# A nanobody against a Bacillota Nudix hydrolase

Let's start with a glutamate. It is the last in a cluster of glutamates on one helix of our target, a Nudix hydrolase domain-containing protein from Bacillota, and it makes for a distinctly acidic corner of the site. Our sequence may cover just one domain of that protein.

Here is the target: MEKRQRVQAIVIQDNKVLFGAGMVNEKEYRHFFIGGGVEKGETPEEAIVREVKEETGCKGTIIFKFTNEYKENHHTFLVDIGNQVVSLGYDPEPEELDKEQHLRALQKLQFIPLSEPNSFSLIDIEYFKILLKELNNRNYFPEWFEELKKMLYTVS

And here is the starting nanobody: QVQLQESGGGSVQPGGSLTLSCAASGYTIEDDIMGWFRQAPGKENEGVAAISPFGSRTTYADSVKGRFTISRDNAKDTVYLRMNSLKPEDTAIYYCASRDGGRVRPSRWDYWGQGTQVTVSS

Numbering runs sequentially along each chain, without an antibody scheme, so our glutamate is the target's E55. Every structure and binding outcome you will see is a computer prediction, not a measurement.

Edits are always made to the nanobody, and each variant is compared with the parent sequence, the best design up to that point. We begin with a nanobody that cannot be placed on the target with confidence.

## The CDR2 and CDR3 loops

We first try S56D, in CDR2, and predicted affinity is essentially unchanged. Neither the serine nor the aspartate version has a reliable pose, so there are no contacts to interpret. The parent sequence stays.

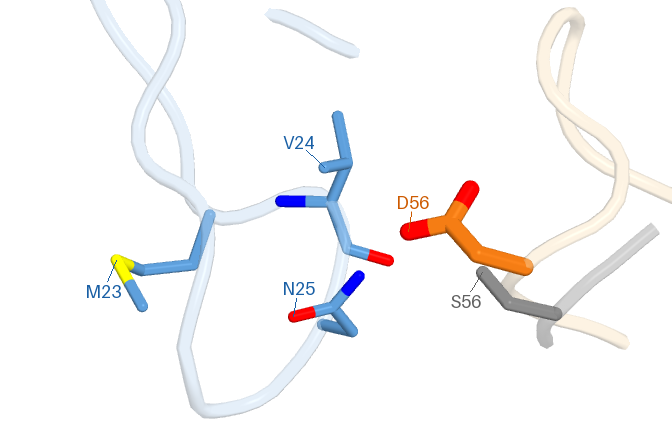
S56D near the target's M23, V24 and N25, with the old side chain in gray, the new one in orange and target residues in blue. Dashes in these pictures mark polar contacts in a single prediction; the text follows the consensus of the predictions, so the two can differ.

With G102Y, in CDR3, predicted affinity increases sharply. The glycine version has no settled position, whereas the tyrosine rests against the target's F32, A105 and L106. A large aromatic ring suits such nonpolar neighbors, and it probably gives the loop an anchor. This becomes the parent sequence.

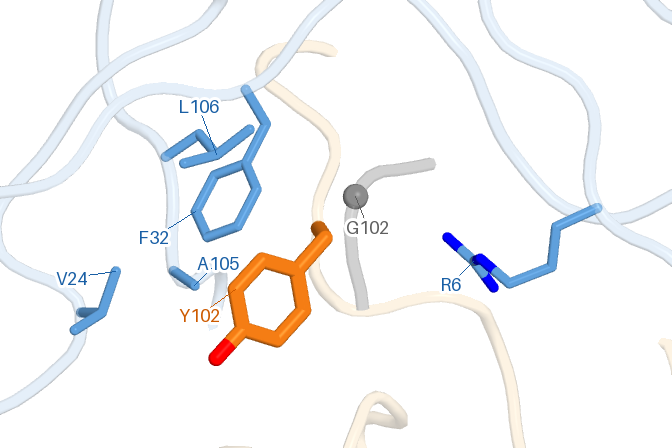
G102Y with the target's R6, V24, F32, A105 and L106.

F54H, in CDR2, leaves predicted affinity about where it is. Phenylalanine lies against the target's V24 and N25, while histidine keeps only N25. A smaller, more polar ring seems tolerable here, but offers no advantage, so we keep phenylalanine.

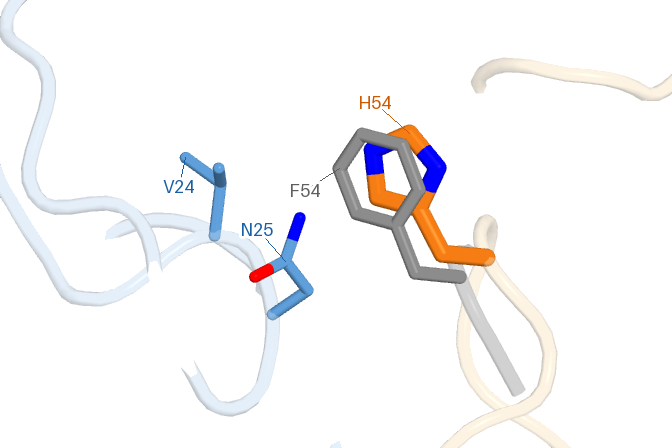
F54H beside the target's V24 and N25.

Next comes F54S+V104A, and predicted affinity decreases steeply. No reliable pose remains. In the parent sequence, F54 covers the target's V24 and N25. The nanobody's V104, in CDR3, nestles against the target's L106, Q107, K108 and L109, and its backbone hydrogen-bonds to the target's E55 and R104. Shrinking both side chains plausibly removes too much packing, though we cannot divide the blame. We discard the pair.

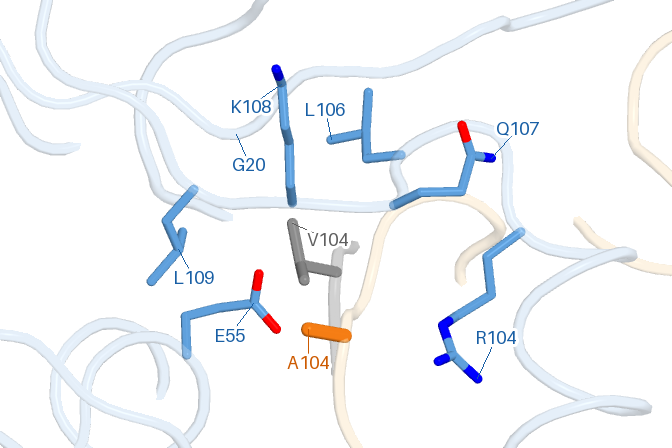
V104A, with the variant laid onto the earlier design's pose, among the target's G20, E55, R104 and L106 through L109.

Now we return to S56D, and this time predicted affinity increases. Serine simply touches the target's E26. Aspartate also reaches the target's N25 and hydrogen-bonds to the backbone of E26, which apparently outweighs having two negative charges close together. Notice that the same edit can read differently once the nanobody has a defined pose. We carry it forward.

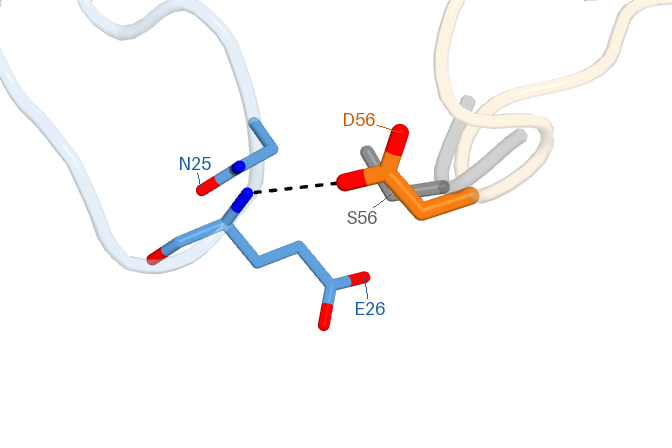
S56D next to the target's N25 and E26.

## Around the target's first strand

D32S, in CDR1, brings a large decrease in predicted affinity. Aspartate forms a salt bridge with the target's R4, whereas serine finds no stable partner, and the nanobody docks differently. That suggests the charge pair helps set the orientation of the whole complex. D32 stays.

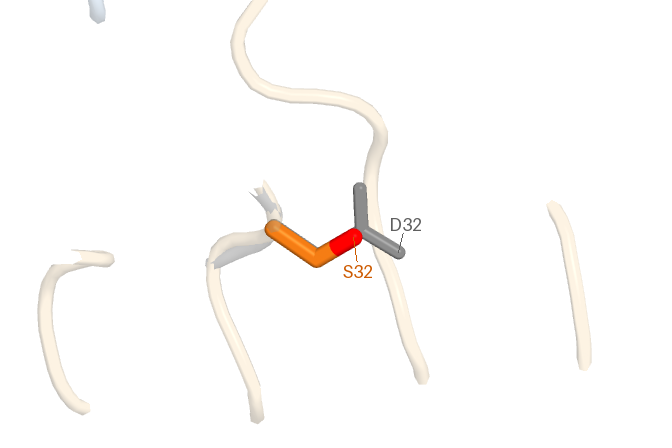
D32S, with the old binder laid onto the new pose and no target residue close enough to be drawn.

For Y27L+D110I, predicted affinity increases. In CDR1, tyrosine only grazes the target's M1 and R4, while leucine settles against R4. In CDR3, aspartate pairs with that same arginine but sits near the target's negative E39. Isoleucine gives up the salt bridge, removes the like-charge pairing and leans on E39 instead.

Elsewhere, the nanobody's Q1 and G26 gain backbone-to-backbone hydrogen bonds with the target's E2 and R4, respectively, and its V2 meets R4 too. A snugger fit along the target's N-terminus may explain the gain, but neither edit is tested alone. Both enter the parent sequence.

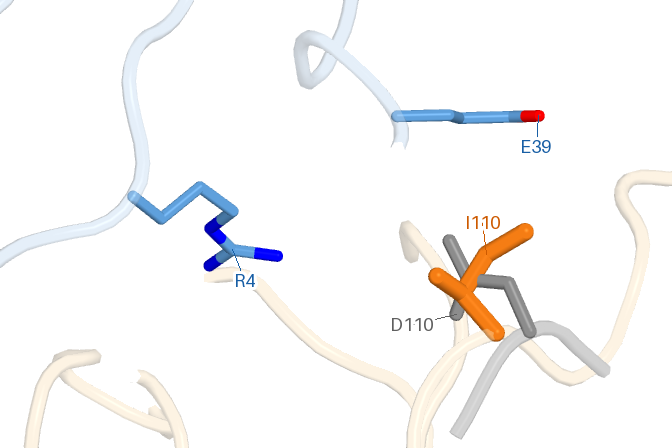
D110I with the target's R4 and E39.

## The loops around the site

Predicted affinity decreases with R57L, in CDR2. Arginine hydrogen-bonds to the backbone of the target's M23, V24 and H102, bridging separate stretches of chain. Leucine still lies against H102, but its side chain cannot donate hydrogen bonds, which is the likely cost. Farther off, the nanobody's R103 loses its packing against the target's E51, and its R99 is no longer near the target's R104. We keep arginine.

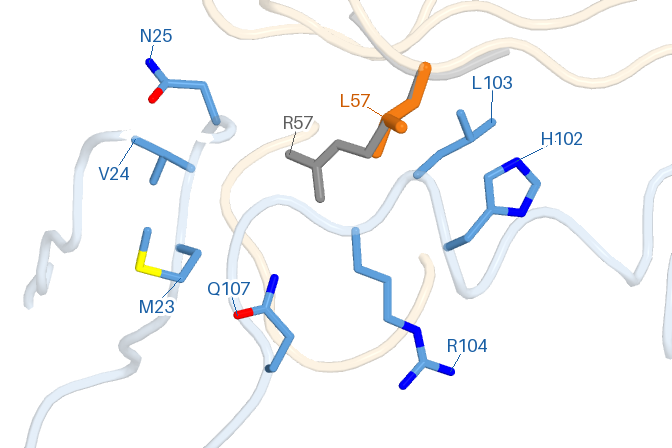
R57L among the target's M23, V24, N25, H102, L103, R104 and Q107.

P106K, in CDR3, makes little difference to predicted affinity. Proline rests on the target's R104, while lysine merely brushes the target's D91, D98, E100 and R104. The nanobody's Y111 also loses contact with the target's R4. You might expect a lysine to profit from those acids, but no salt bridge forms, and we leave the edit behind.

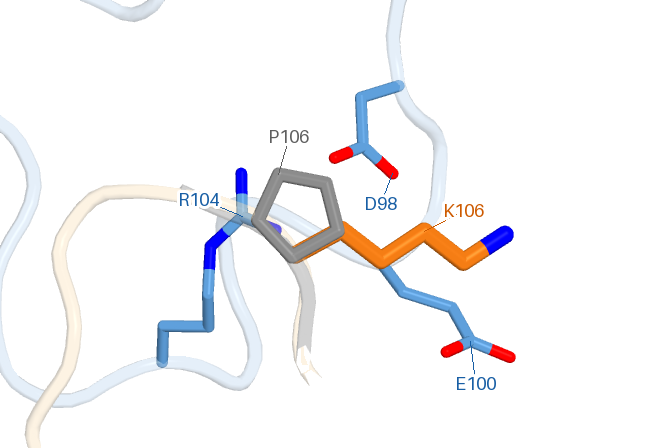
P106K near the target's D98, E100 and R104.

Over in CDR1, G26D holds predicted affinity roughly level. The backbone hydrogen bond to the target's R4 survives, and aspartate adds contact with the target's M1. That extra touch at the chain's end seems to be worth little, so glycine remains.

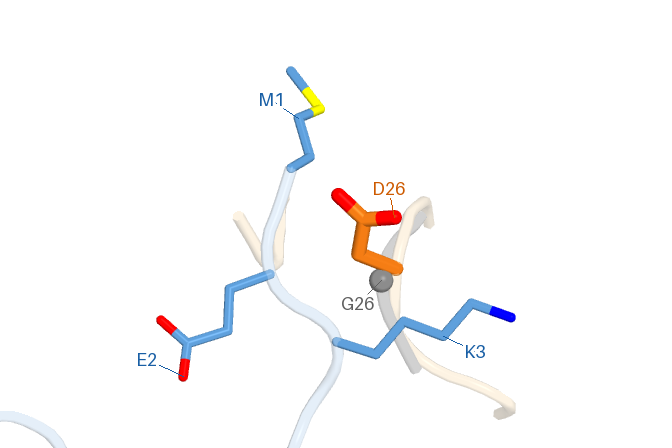
G26D beside the target's M1, E2 and K3.

When we make P53F+R108E, predicted affinity decreases markedly. In CDR2, proline scarcely reaches the target's L103, and phenylalanine instead meets the target's A105. In CDR3, arginine forms salt bridges with the target's E39 and E54, despite the target's R50 nearby, while glutamate holds no lasting contact. The nanobody's Y102 and V104 also lose their packing on the target's L106 and Q107, respectively.

Reversing a charge beside acids is a plausible cause, but the bulky ring could also be displacing CDR3. Neither edit is kept.

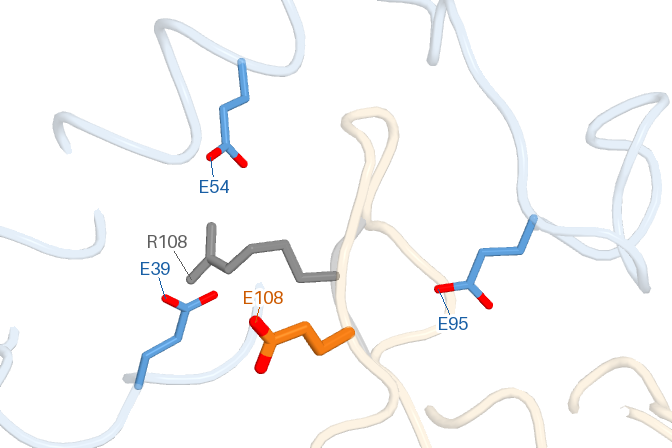
R108E with the target's E39, E54 and E95.

G26A produces no real shift in predicted affinity. Alanine keeps the backbone hydrogen bond to the target's R4, and the nanobody's R105 picks up one to the backbone of the target's G89. Glycine, aspartate and alanine all fare alike, as you would expect if position 26 works mainly through its backbone. The parent sequence stands.

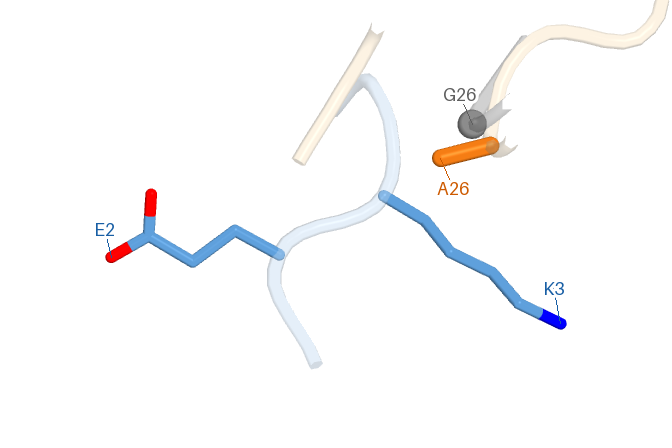
G26A beside the target's E2 and K3.

With R57S, we see a large decrease in predicted affinity. Where arginine links the backbone of the target's M23, V24 and H102, serine leaves us without a dependable pose. It is probably too short either to make those bonds or to preserve the packing that leucine retains. R57 stays.

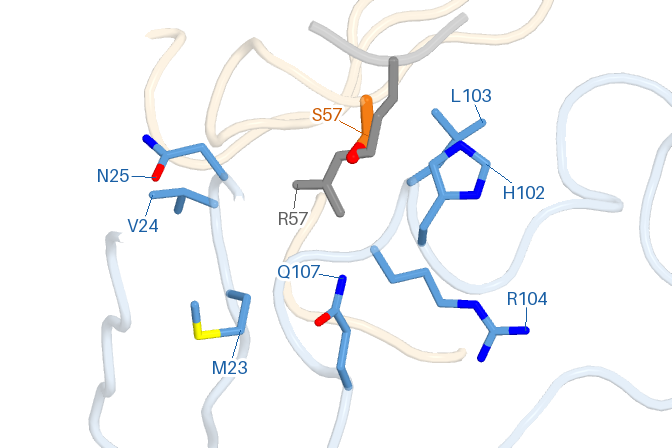
R57S among the target's M23, V24, N25, H102, L103, R104 and Q107.

## The acidic helix and its neighbors

F54I+R103S decreases predicted affinity substantially. Isoleucine keeps contact with the target's N25 but loses V24. In CDR3, R103 lies along the helix and forms salt bridges with the target's E51, E54 and E55, even with the target's R50 close by. Serine manages only a hydrogen bond to E55.

The nanobody's V104 also comes away from the target's Q107, and its R105 loses a backbone hydrogen bond to E55, although its T59 gains contact with the target's L97. Since histidine at position 54 also gives up V24 at no evident cost, the missing arginine is the stronger suspect, but this variant cannot isolate it. We drop both edits.

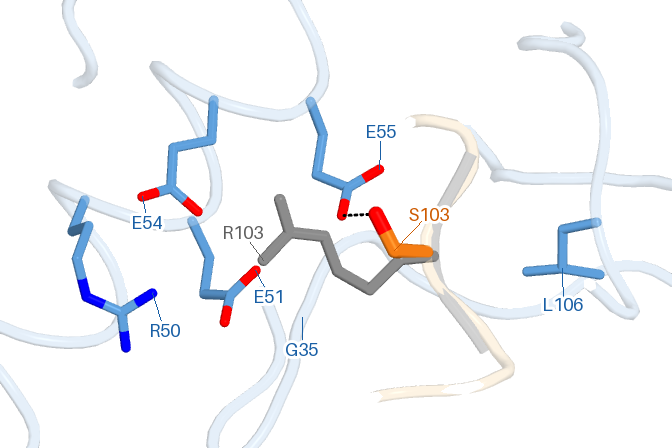
R103S with the target's G35, R50, E51, E54, E55 and L106.

Nearby in CDR3, R105M leaves predicted affinity much the same. Both residues lie against the target's E55 and hydrogen-bond to it through their own backbone. A long, uncharged side chain apparently does this job just as well, and we stay with arginine.

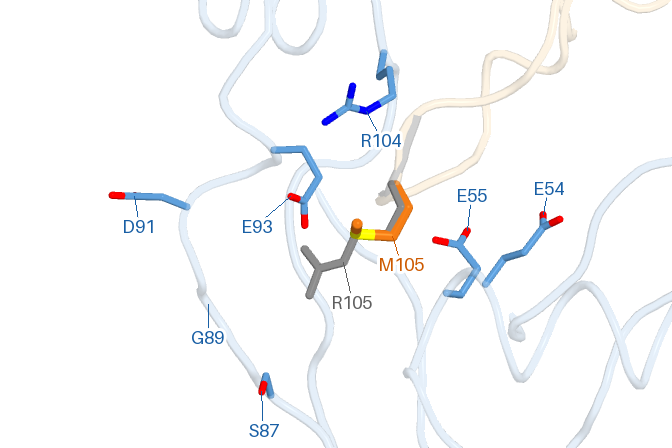
R105M with the target's E54, E55, S87, G89, D91, E93 and R104.

On making I51V+R99Q, we find that predicted affinity increases. In CDR2, isoleucine and valine both only skim the target's L103. In CDR3, arginine has a salt bridge to the target's E100 but also sits near the target's positive R104, while glutamine touches both only lightly. The nanobody's S25 now meets the target's M1, its R105 hydrogen-bonds to the backbone of the target's S87, and its P106 leaves the target's R104.

Relief of charge repulsion may help, but the contacts do not settle the cause, and neither edit can take the credit alone. We keep both.

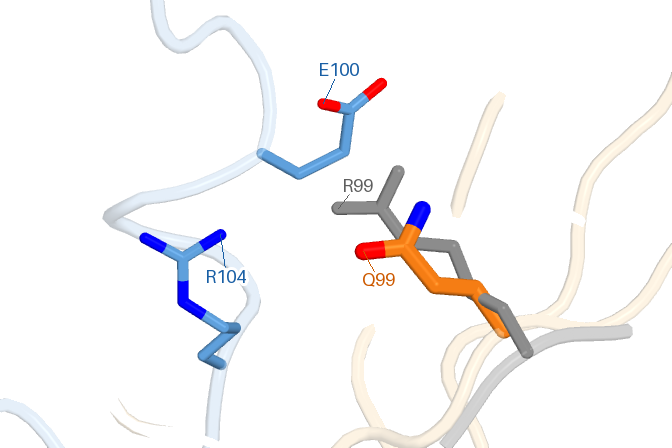
R99Q beside the target's E100 and R104.

## The whole interface

That variant is our best overall, carrying Y27L+I51V+S56D+R99Q+G102Y+D110I. Its predicted affinity is far above that of the start, and its interface is modelled with confidence.

Here is its sequence: QVQLQESGGGSVQPGGSLTLSCAASGLTIEDDIMGWFRQAPGKENEGVAAVSPFGDRTTYADSVKGRFTISRDNAKDTVYLRMNSLKPEDTAIYYCASQDGYRVRPSRWIYWGQGTQVTVSS

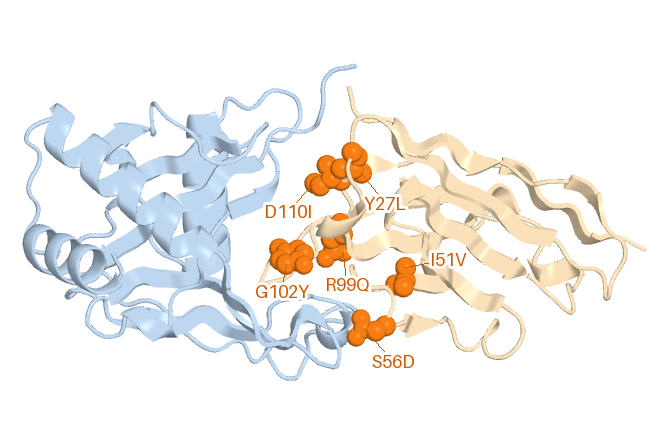
The final complex, with the target in pale blue, the nanobody in pale orange and side chains that differ from the start as orange spheres.

So what does this target want? The predictions favor an aromatic residue at nanobody position 102, against the target's F32, A105 and L106. They favor arginine at 57 to reach the target's backbone, aspartate at 56 beside the target's N25 and E26, and aspartate at 32 to pair with the target's R4.

With less certainty, because the evidence comes from paired edits, they favor arginines at 103 and 108 facing the target's glutamates, and a nonpolar side chain such as valine at 104. The same caution applies to leucine at 27 with isoleucine at 110, and to valine at 51 with glutamine at 99. Positions 26, 105 and 106 tolerate the substitutions tried, and 54 accepts either phenylalanine or histidine.

The predictions argue against replacing R57 with leucine or serine, removing the charge at 32, or shrinking 54 and 104 together. They also counsel against giving up the positive charges that face the acidic helix. Yet some salt bridges appear expendable: those at nanobody positions 99 and 110, each with a like charge nearby, are lost in variants whose predicted affinity increases.